# Fitting a helical minibinder to a PIN domain-containing protein

A surface that mixes nonpolar and charged groups poses a double chemical problem. A binder must cover the greasy side chains closely, while offering partners to the polar groups that it screens from water. Our target, a PIN domain-containing protein from Cyanophyceae, presents such a surface to a 63-residue minibinder.

Target sequence: MQTLFADTFYWVALIHAKDQWHRQVRAFSTLIQDYSLITTDLVLVEYLNFFAKFDQPMKQGVVNFYRQIQTSPNLQIISVDSYLIQSGVELYANRLDKGYSLTDCISMIVMKQMGIYEILTHDKHFTQENFRILFQDSNFNNLT

Starting binder: MSDDLREFLEVQLEILQRMLKRLEEMRAEAVRAGGGQEGRIAELDAKIARLKQLIRELQAQLQ

Backbone model:
């Protein structure tokens, strides 16, 4: 079974109907049971924070979804400890020119440690570290 | 109910239904594996029961 990393982009686009990637991510989610899925608790923190200013019914749904995915048999949530944070800060410091967030750096560290090279994101920062992003603009015929 | 909330609840329902199907498959595999699986079957039954309740609640909201 192939293993994929899910970043904040995936979780937000999946449930935010107005996200420009919503339809593509929702379509992909119909296949997600064929994959082993990895994320981190920091990624899920970013997901929850994204919805902080939404209305009460939406925020309640966001919390319910967070609780529900804890029971998923195909999802593993990595707890980010102080050693992962330190490793992430080292990568952050070694790529000061790249504009990476600490969450991205920690995700990259987790992916390398677990041998995962494919990520459910549109964020091209991951390609700079030799990961394959699974959501790309369909505009490839028009670019050099 | 807003269109955004309805779409979100429909996505949740789809995901929970696939999770339930997968958990039921895992339970069937554990039953076929035979002795020594009683604890795993009990855990799966608890998860399946909770998930069925959540699915019923979501379906009621979408009615």
């Amino acid at each position: 079974m192939q293993t994929l990393f899910a970043d904040t982009f995936y979780w937000v686009a999946l449930i935010h109907a107005k996200d420009q990637w919503h339809r593509q991510v929702r379509a992909f989610s119909t296949l997600i049971q064929d994959y082993s899925l990895i994320t981190t608790d920091l990624v899920l923190v970013e997901y929850l924070n994204f919805f902080a200013k939404f209305d009460q019914p939406m925020k309640q749904g966001v919390v319910n979804f967070y609780r529900q995915i804890q029971t998923s048999p195909n999802l593993q949530i990595i707890s980010v400890d102080s050693y992962l944070i330190q490793s992430g800060v080292e990568l952050y410091a070694n790529r000061l020119d790249k504009g990476y967030s600490l969450t991205d750096c920690i995700s990259m560290i987790v992916m390398k440690q677990m041998g995962i090279y494919e990520i459910l994101t549109h964020d091209k920062h991951f390609t700079q570290e030799n990961f394959r992003i699974l959501f790309q603009d369909s505009n490839f015929n028009n670019l050099t | 109910m807003s269109d955004d909330l309805r779409e979100f609840l429909e996505v949740q329902l789809e995901i929970l239904q696939r999770m339930l199907k997968r958990l039921e498959e895992m339970r069937a595999e554990a039953v076929r594996a035979g002795g020594g699986q009683e604890g795993r079957i009990a855990e799966l039954d608890a998860k399946i029961a909770r998930l069925k309740q959540l699915i019923r609640e979501l379906q009621a909201q979408l009615q």

The binder's first helix lies across target residues L14, I15, M58, V62 and F65, with the target's positively charged K18 and R26 alongside. Farther on it meets a target loop at S72 and P73, while the second helix reaches target Q68.

Every binding verdict here comes from a predicted interface, so structures and outcomes are both computed, not measured. Each candidate is made from the running best, initially the starting binder, and compared with it.

## 1. L5P

The swap L5P is expected to reduce affinity. Binder L5, early in the first helix, rests against target P57 and M58, and with proline the binder cannot be placed reliably. Proline lacks a backbone amide hydrogen and has less reach than leucine, so it may disturb both helix and packing. L5 stays.

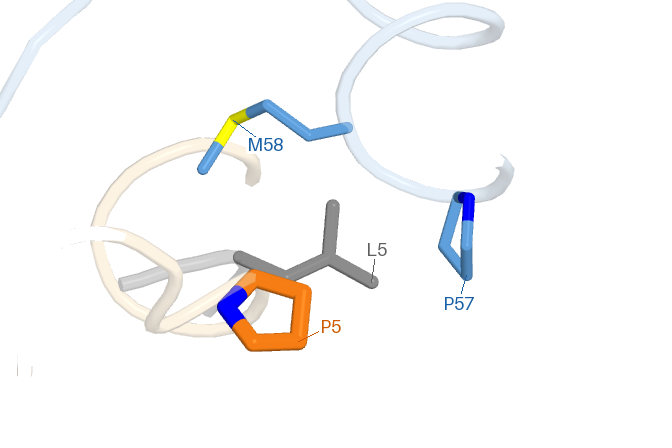
L5P near target P57 and M58, with the old side chain gray, the new one orange and target residues blue. Here and below, any dashes link polar atoms that lie close in one sampled model; the text counts only contacts that most of the models share.

## 2. L16Q

With L16Q, the candidate is expected to be a weaker binder. The leucine, midway along the first helix, lies against target Q68, whereas the glutamine version yields no trustworthy model of the complex. A polar amide is probably harder to bury here, and leucine is retained.

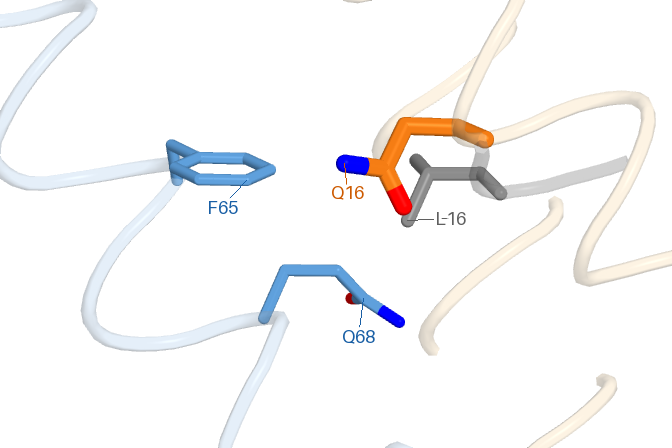
L16Q beside target F65 and Q68.

## 3. D4G and L23E

Together, D4G and L23E are expected to reduce affinity sharply. Binder D4 forms a salt bridge with target K18, and binder L23 touches target P73. After the swaps, the bound arrangement is uncertain. Glycine removes a charge and tends to loosen helices, while glutamate brings a charge toward a nonpolar ring. Either could be responsible, and neither is kept.

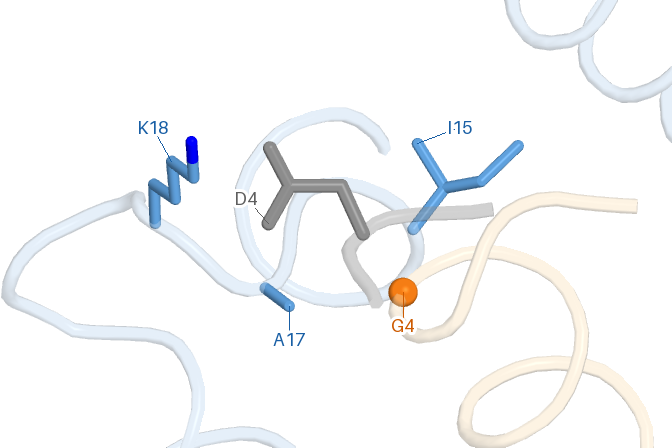
D4G with target I15, A17 and K18.

## 4. F8M

F8M is expected to enhance affinity greatly. Binder F8 sits among target I15, M58, G61, V62 and F65. Methionine keeps these neighbors except F65, and binder D4 now also reaches target M58. A flexible, unbranched chain may settle into this nonpolar patch more comfortably than a rigid ring. This candidate becomes the running best.

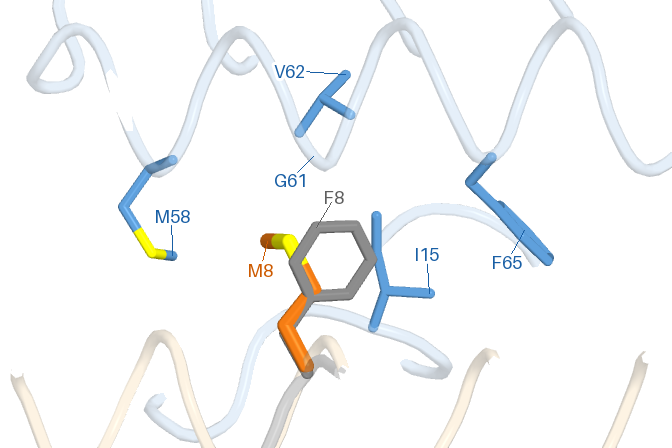
F8M among target I15, M58, G61, V62 and F65.

## 5. L23H

The swap L23H is expected to leave affinity about the same. Histidine meets target P73 just as leucine does, which suggests that this spot late in the first helix accepts a polar ring as readily as an aliphatic chain. The running best keeps L23.

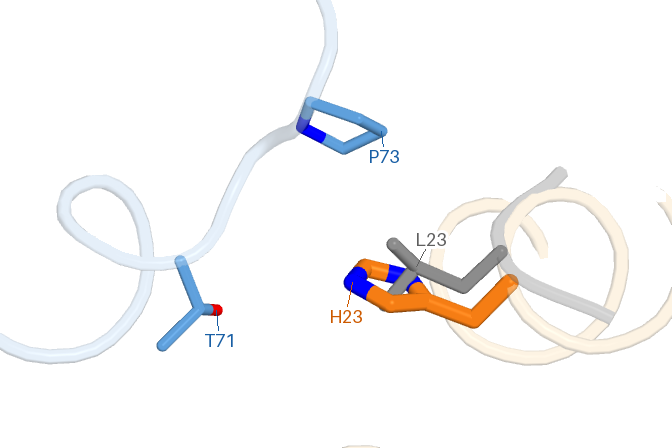
L23H near target T71 and P73.

## 6. L54I

L54I is expected to make neither a stronger nor a weaker binder. From the second helix, leucine only grazes target Q68, and isoleucine makes fuller contact with it. Moving the branch of a same-sized side chain apparently adds too little to matter, so the swap is set aside.

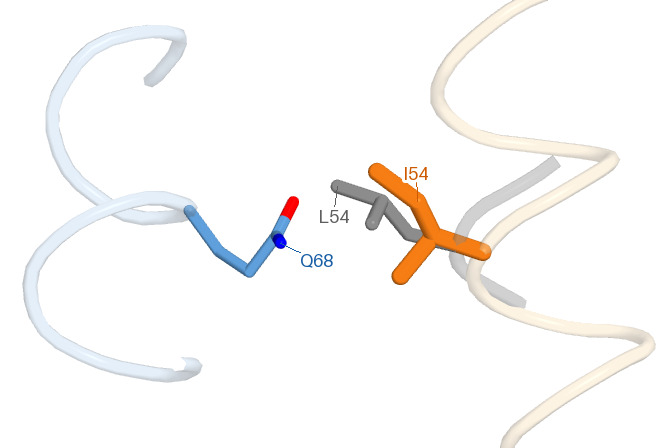
L54I next to target Q68.

## 7. V11Y

A much weaker binder is expected from V11Y. Binder V11 fits against target L14 and R26, but with tyrosine no dependable binding position emerges. The likely cause is crowding, since a large phenol ring must find room where a compact valine sits. Valine remains.

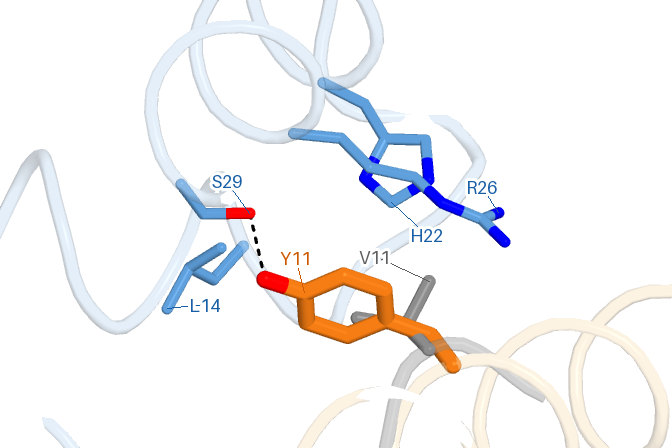
V11Y with target L14, H22, R26 and S29.

## 8. M19F and L23H

The pair M19F and L23H is expected to enhance affinity. Binder M19 contacts target I69, S72 and P73, while F19 contacts T71, S72 and P73. Position 23 stays against target P73. Elsewhere, binder D4, Q12 and L51 pick up target A17, Q68 and T71 respectively, while binder M8 loses target V62 and binder M26 loses target P73.

Because L23H alone makes little difference in candidate 5, the gain probably comes from phenylalanine, by itself or in concert with histidine. Its flat ring may suit the surface where the target's helix gives way to a loop. Both swaps enter the running best.

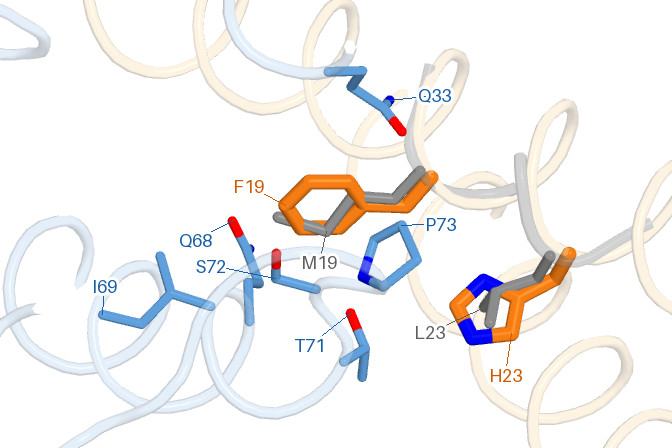
M19F and L23H with target Q33, Q68, I69, T71, S72 and P73.

## 9. L16F

L16F is expected to reduce affinity substantially. Phenylalanine keeps leucine's contact with target Q68 and adds target F65, and binder L54 also gains Q68. However, binder F19 loses target T71 and P73, and binder Q12 loses target Q68. The larger ring seems to win its own contact by displacing its neighbors, so L16 stays.

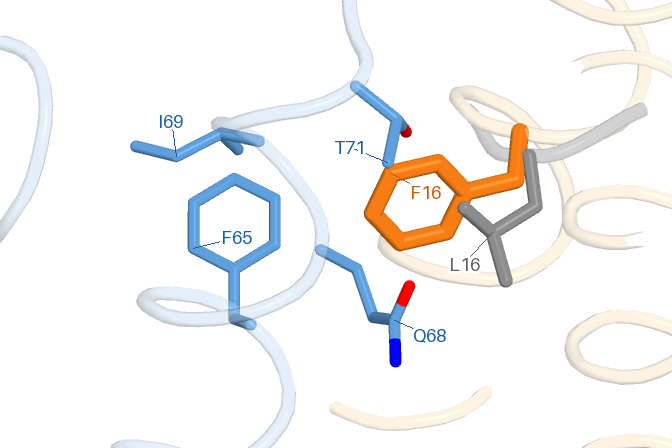
L16F beside target F65, Q68, I69 and T71.

## 10. E7W

The E7W candidate is expected to be a far weaker binder. Binder E7 touches target A17 and H22, hydrogen-bonds to that histidine and forms a salt bridge with target R26. Tryptophan retains only A17, and a few packing contacts shift elsewhere. Its bulk presumably cannot make up for the lost charge pairing and hydrogen bond. Glutamate is kept.

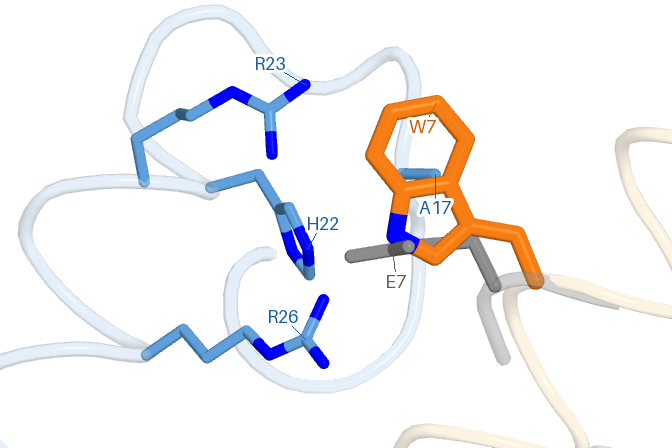
E7W with target A17, H22, R23 and R26.

## 11. L54F

With L54F, a stronger binder is expected. Leucine merely brushes target Q68 and T71, whereas phenylalanine lies against both and against target R67. Binder H23 also gains a hydrogen bond to the backbone of target T71. The ring plausibly spans a gap from the second helix that neither leucine nor isoleucine fills. F54 joins the running best.

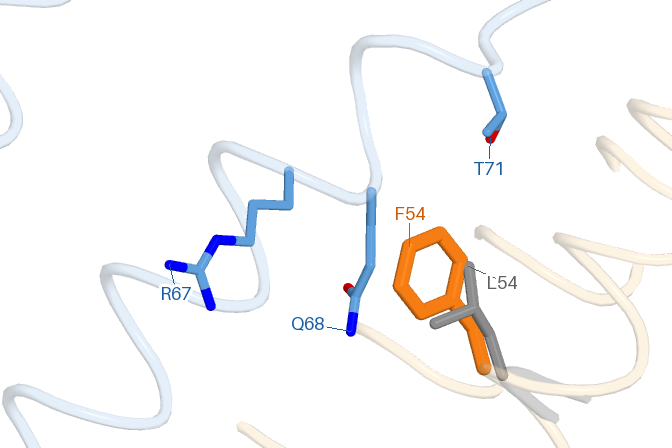
L54F near target R67, Q68 and T71.

## 12. F19Y

F19Y is expected to have little effect on affinity. Tyrosine covers target T71, S72 and P73, as phenylalanine does, and its hydroxyl gains no hydrogen bond to the target. The shared ring appears to do the work, and F19 remains.

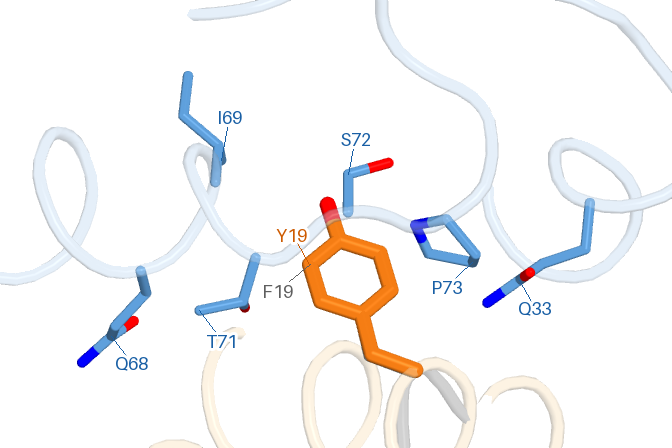
F19Y among target Q33, Q68, I69, T71, S72 and P73.

## 13. L5W

The swap L5W is expected to give a weaker binder. Tryptophan keeps the contacts with target P57 and M58 and adds a hydrogen bond to the P57 backbone, while binder M1 also reaches that proline. Meanwhile, binder D4 loses target M58, and binder E7 no longer packs against target H22. These losses may outweigh the gains, though the contacts do not clearly explain the result. Leucine stays.

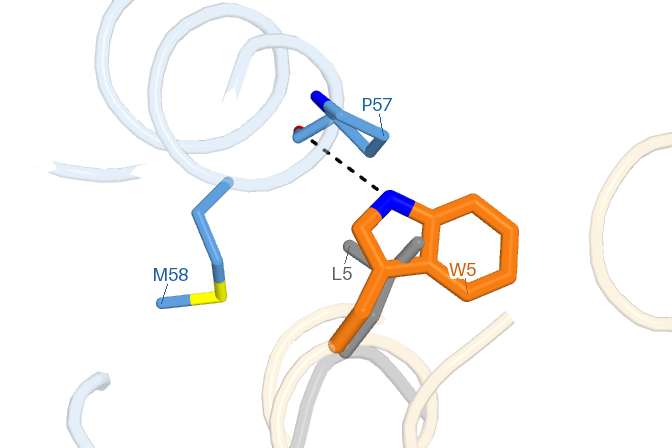
L5W beside target P57 and M58.

## 14. R18A

Affinity is expected to hold roughly steady with R18A. Binder R18 leans on target T30 and has a hydrogen bond with target Q33 that involves the backbone, while alanine scarcely reaches Q33. These contacts seem to be worth little, perhaps because water can replace them. The running best retains R18.

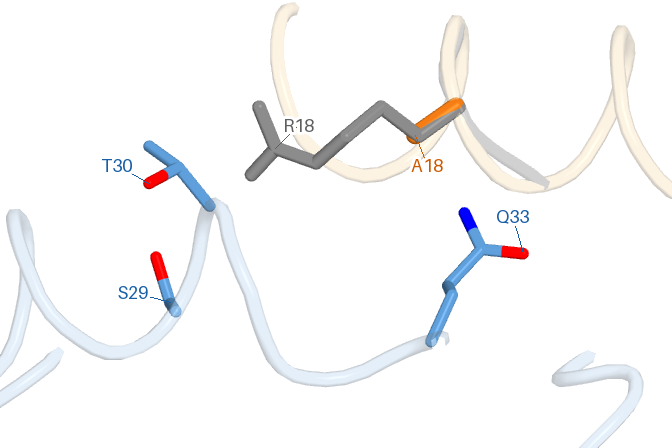
R18A near target S29, T30 and Q33.

## 15. I15G and R22L

Combining I15G and R22L is expected to reduce affinity. Binder I15 covers target L14 and F65, whereas glycine makes no lasting contact. At binder position 22, leucine keeps target P73 and adds Q33. Binder Q12 gains a hydrogen bond to target Q68, but binder R18 loses target T30 and Q33, and binder F19 loses target T71. Glycine may leave a cavity and loosen the helix, but neither swap is tested alone, so the cause stays open. Both are dropped.

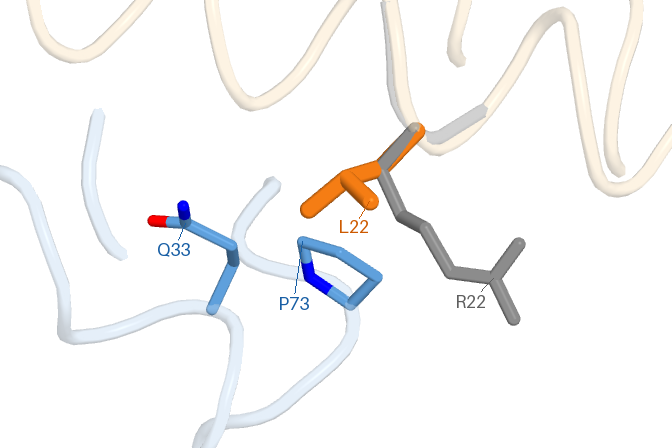
R22L with target Q33 and P73.

## 16. I15V

I15V is expected to yield a binder of similar strength. The shorter valine loses isoleucine's contact with target L14 and only skims F65, while binder M8 regains target V62. A modest trim thus seems tolerable when a branched, nonpolar side chain remains. The binder keeps I15.

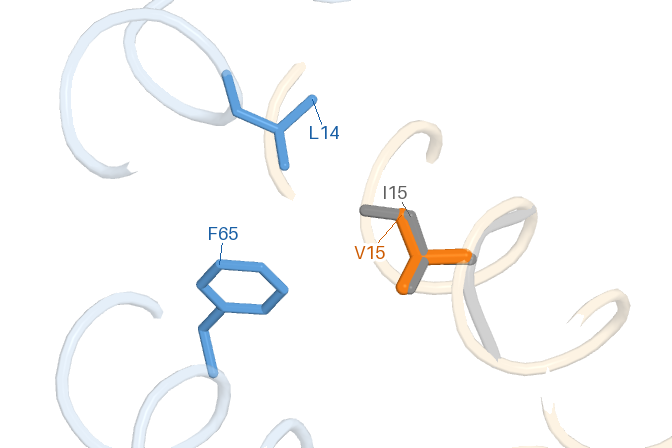
Binder swap I15V beside target L14 and F65.

## 17. H23Y

No appreciable change in affinity is expected from H23Y. Tyrosine reproduces histidine's hydrogen bond to the backbone of target T71 and its contact with target P73, although binder R18 loses its hydrogen bond with target Q33. Either polar ring seems able to serve here, and H23 stays.

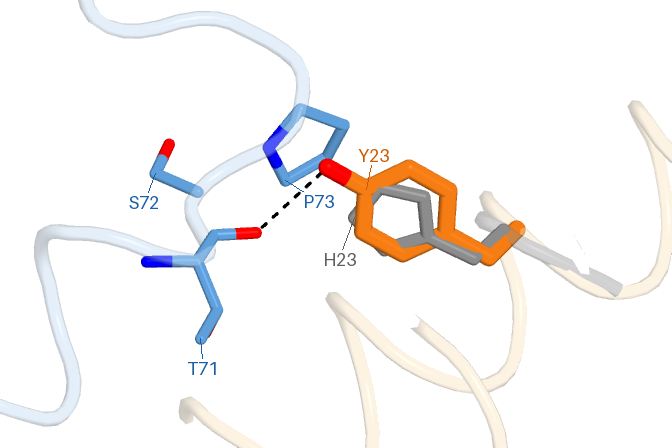
H23Y near target T71, S72 and P73.

## What this target wants from a binder

The overall best is candidate 11, which carries F8M, M19F, L23H and L54F. Its interface is predicted with confidence, and it is expected to be a much stronger binder than the start.

Final binder: MSDDLREMLEVQLEILQRFLKRHEEMRAEAVRAGGGQEGRIAELDAKIARLKQFIRELQAQLQ

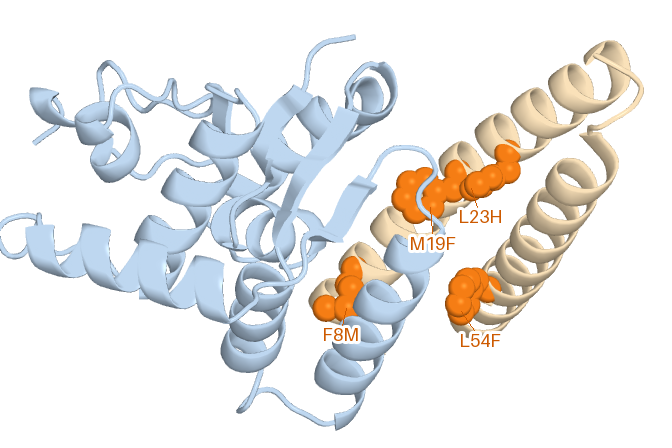
The final complex, with the target pale blue, the binder pale orange and the side chains that differ from the start as orange spheres.

Along the binder's first helix, the predictions favor nonpolar side chains of modest size: leucine at 5 and 16, methionine at 8, valine at 11, and isoleucine or valine at 15. Aromatic rings fare worse at 5, 8, 11 and 16, even when they touch more of the target. Proline at 5 and glutamine at 16 are also disfavored, as are both paired swaps that put glycine into this helix.

Opposite the target's positive charges, the predictions favor keeping binder E7, which pairs with target H22 and R26. Binder D4 and E14 also form modelled salt bridges, to target K18 and R26 respectively, though their individual worth is untested. Binder R18 appears dispensable.

Around target R67 to P73, the predictions favor rings: phenylalanine or tyrosine at binder position 19, and phenylalanine at 54 on the second helix. Binder position 23 is more permissive, with histidine matching leucine in one comparison and tyrosine in another. Overall, the favored binder puts aliphatic side chains on the nonpolar patch, acids beside the positive charges, and aromatic bulk where the target's helix runs into its loop.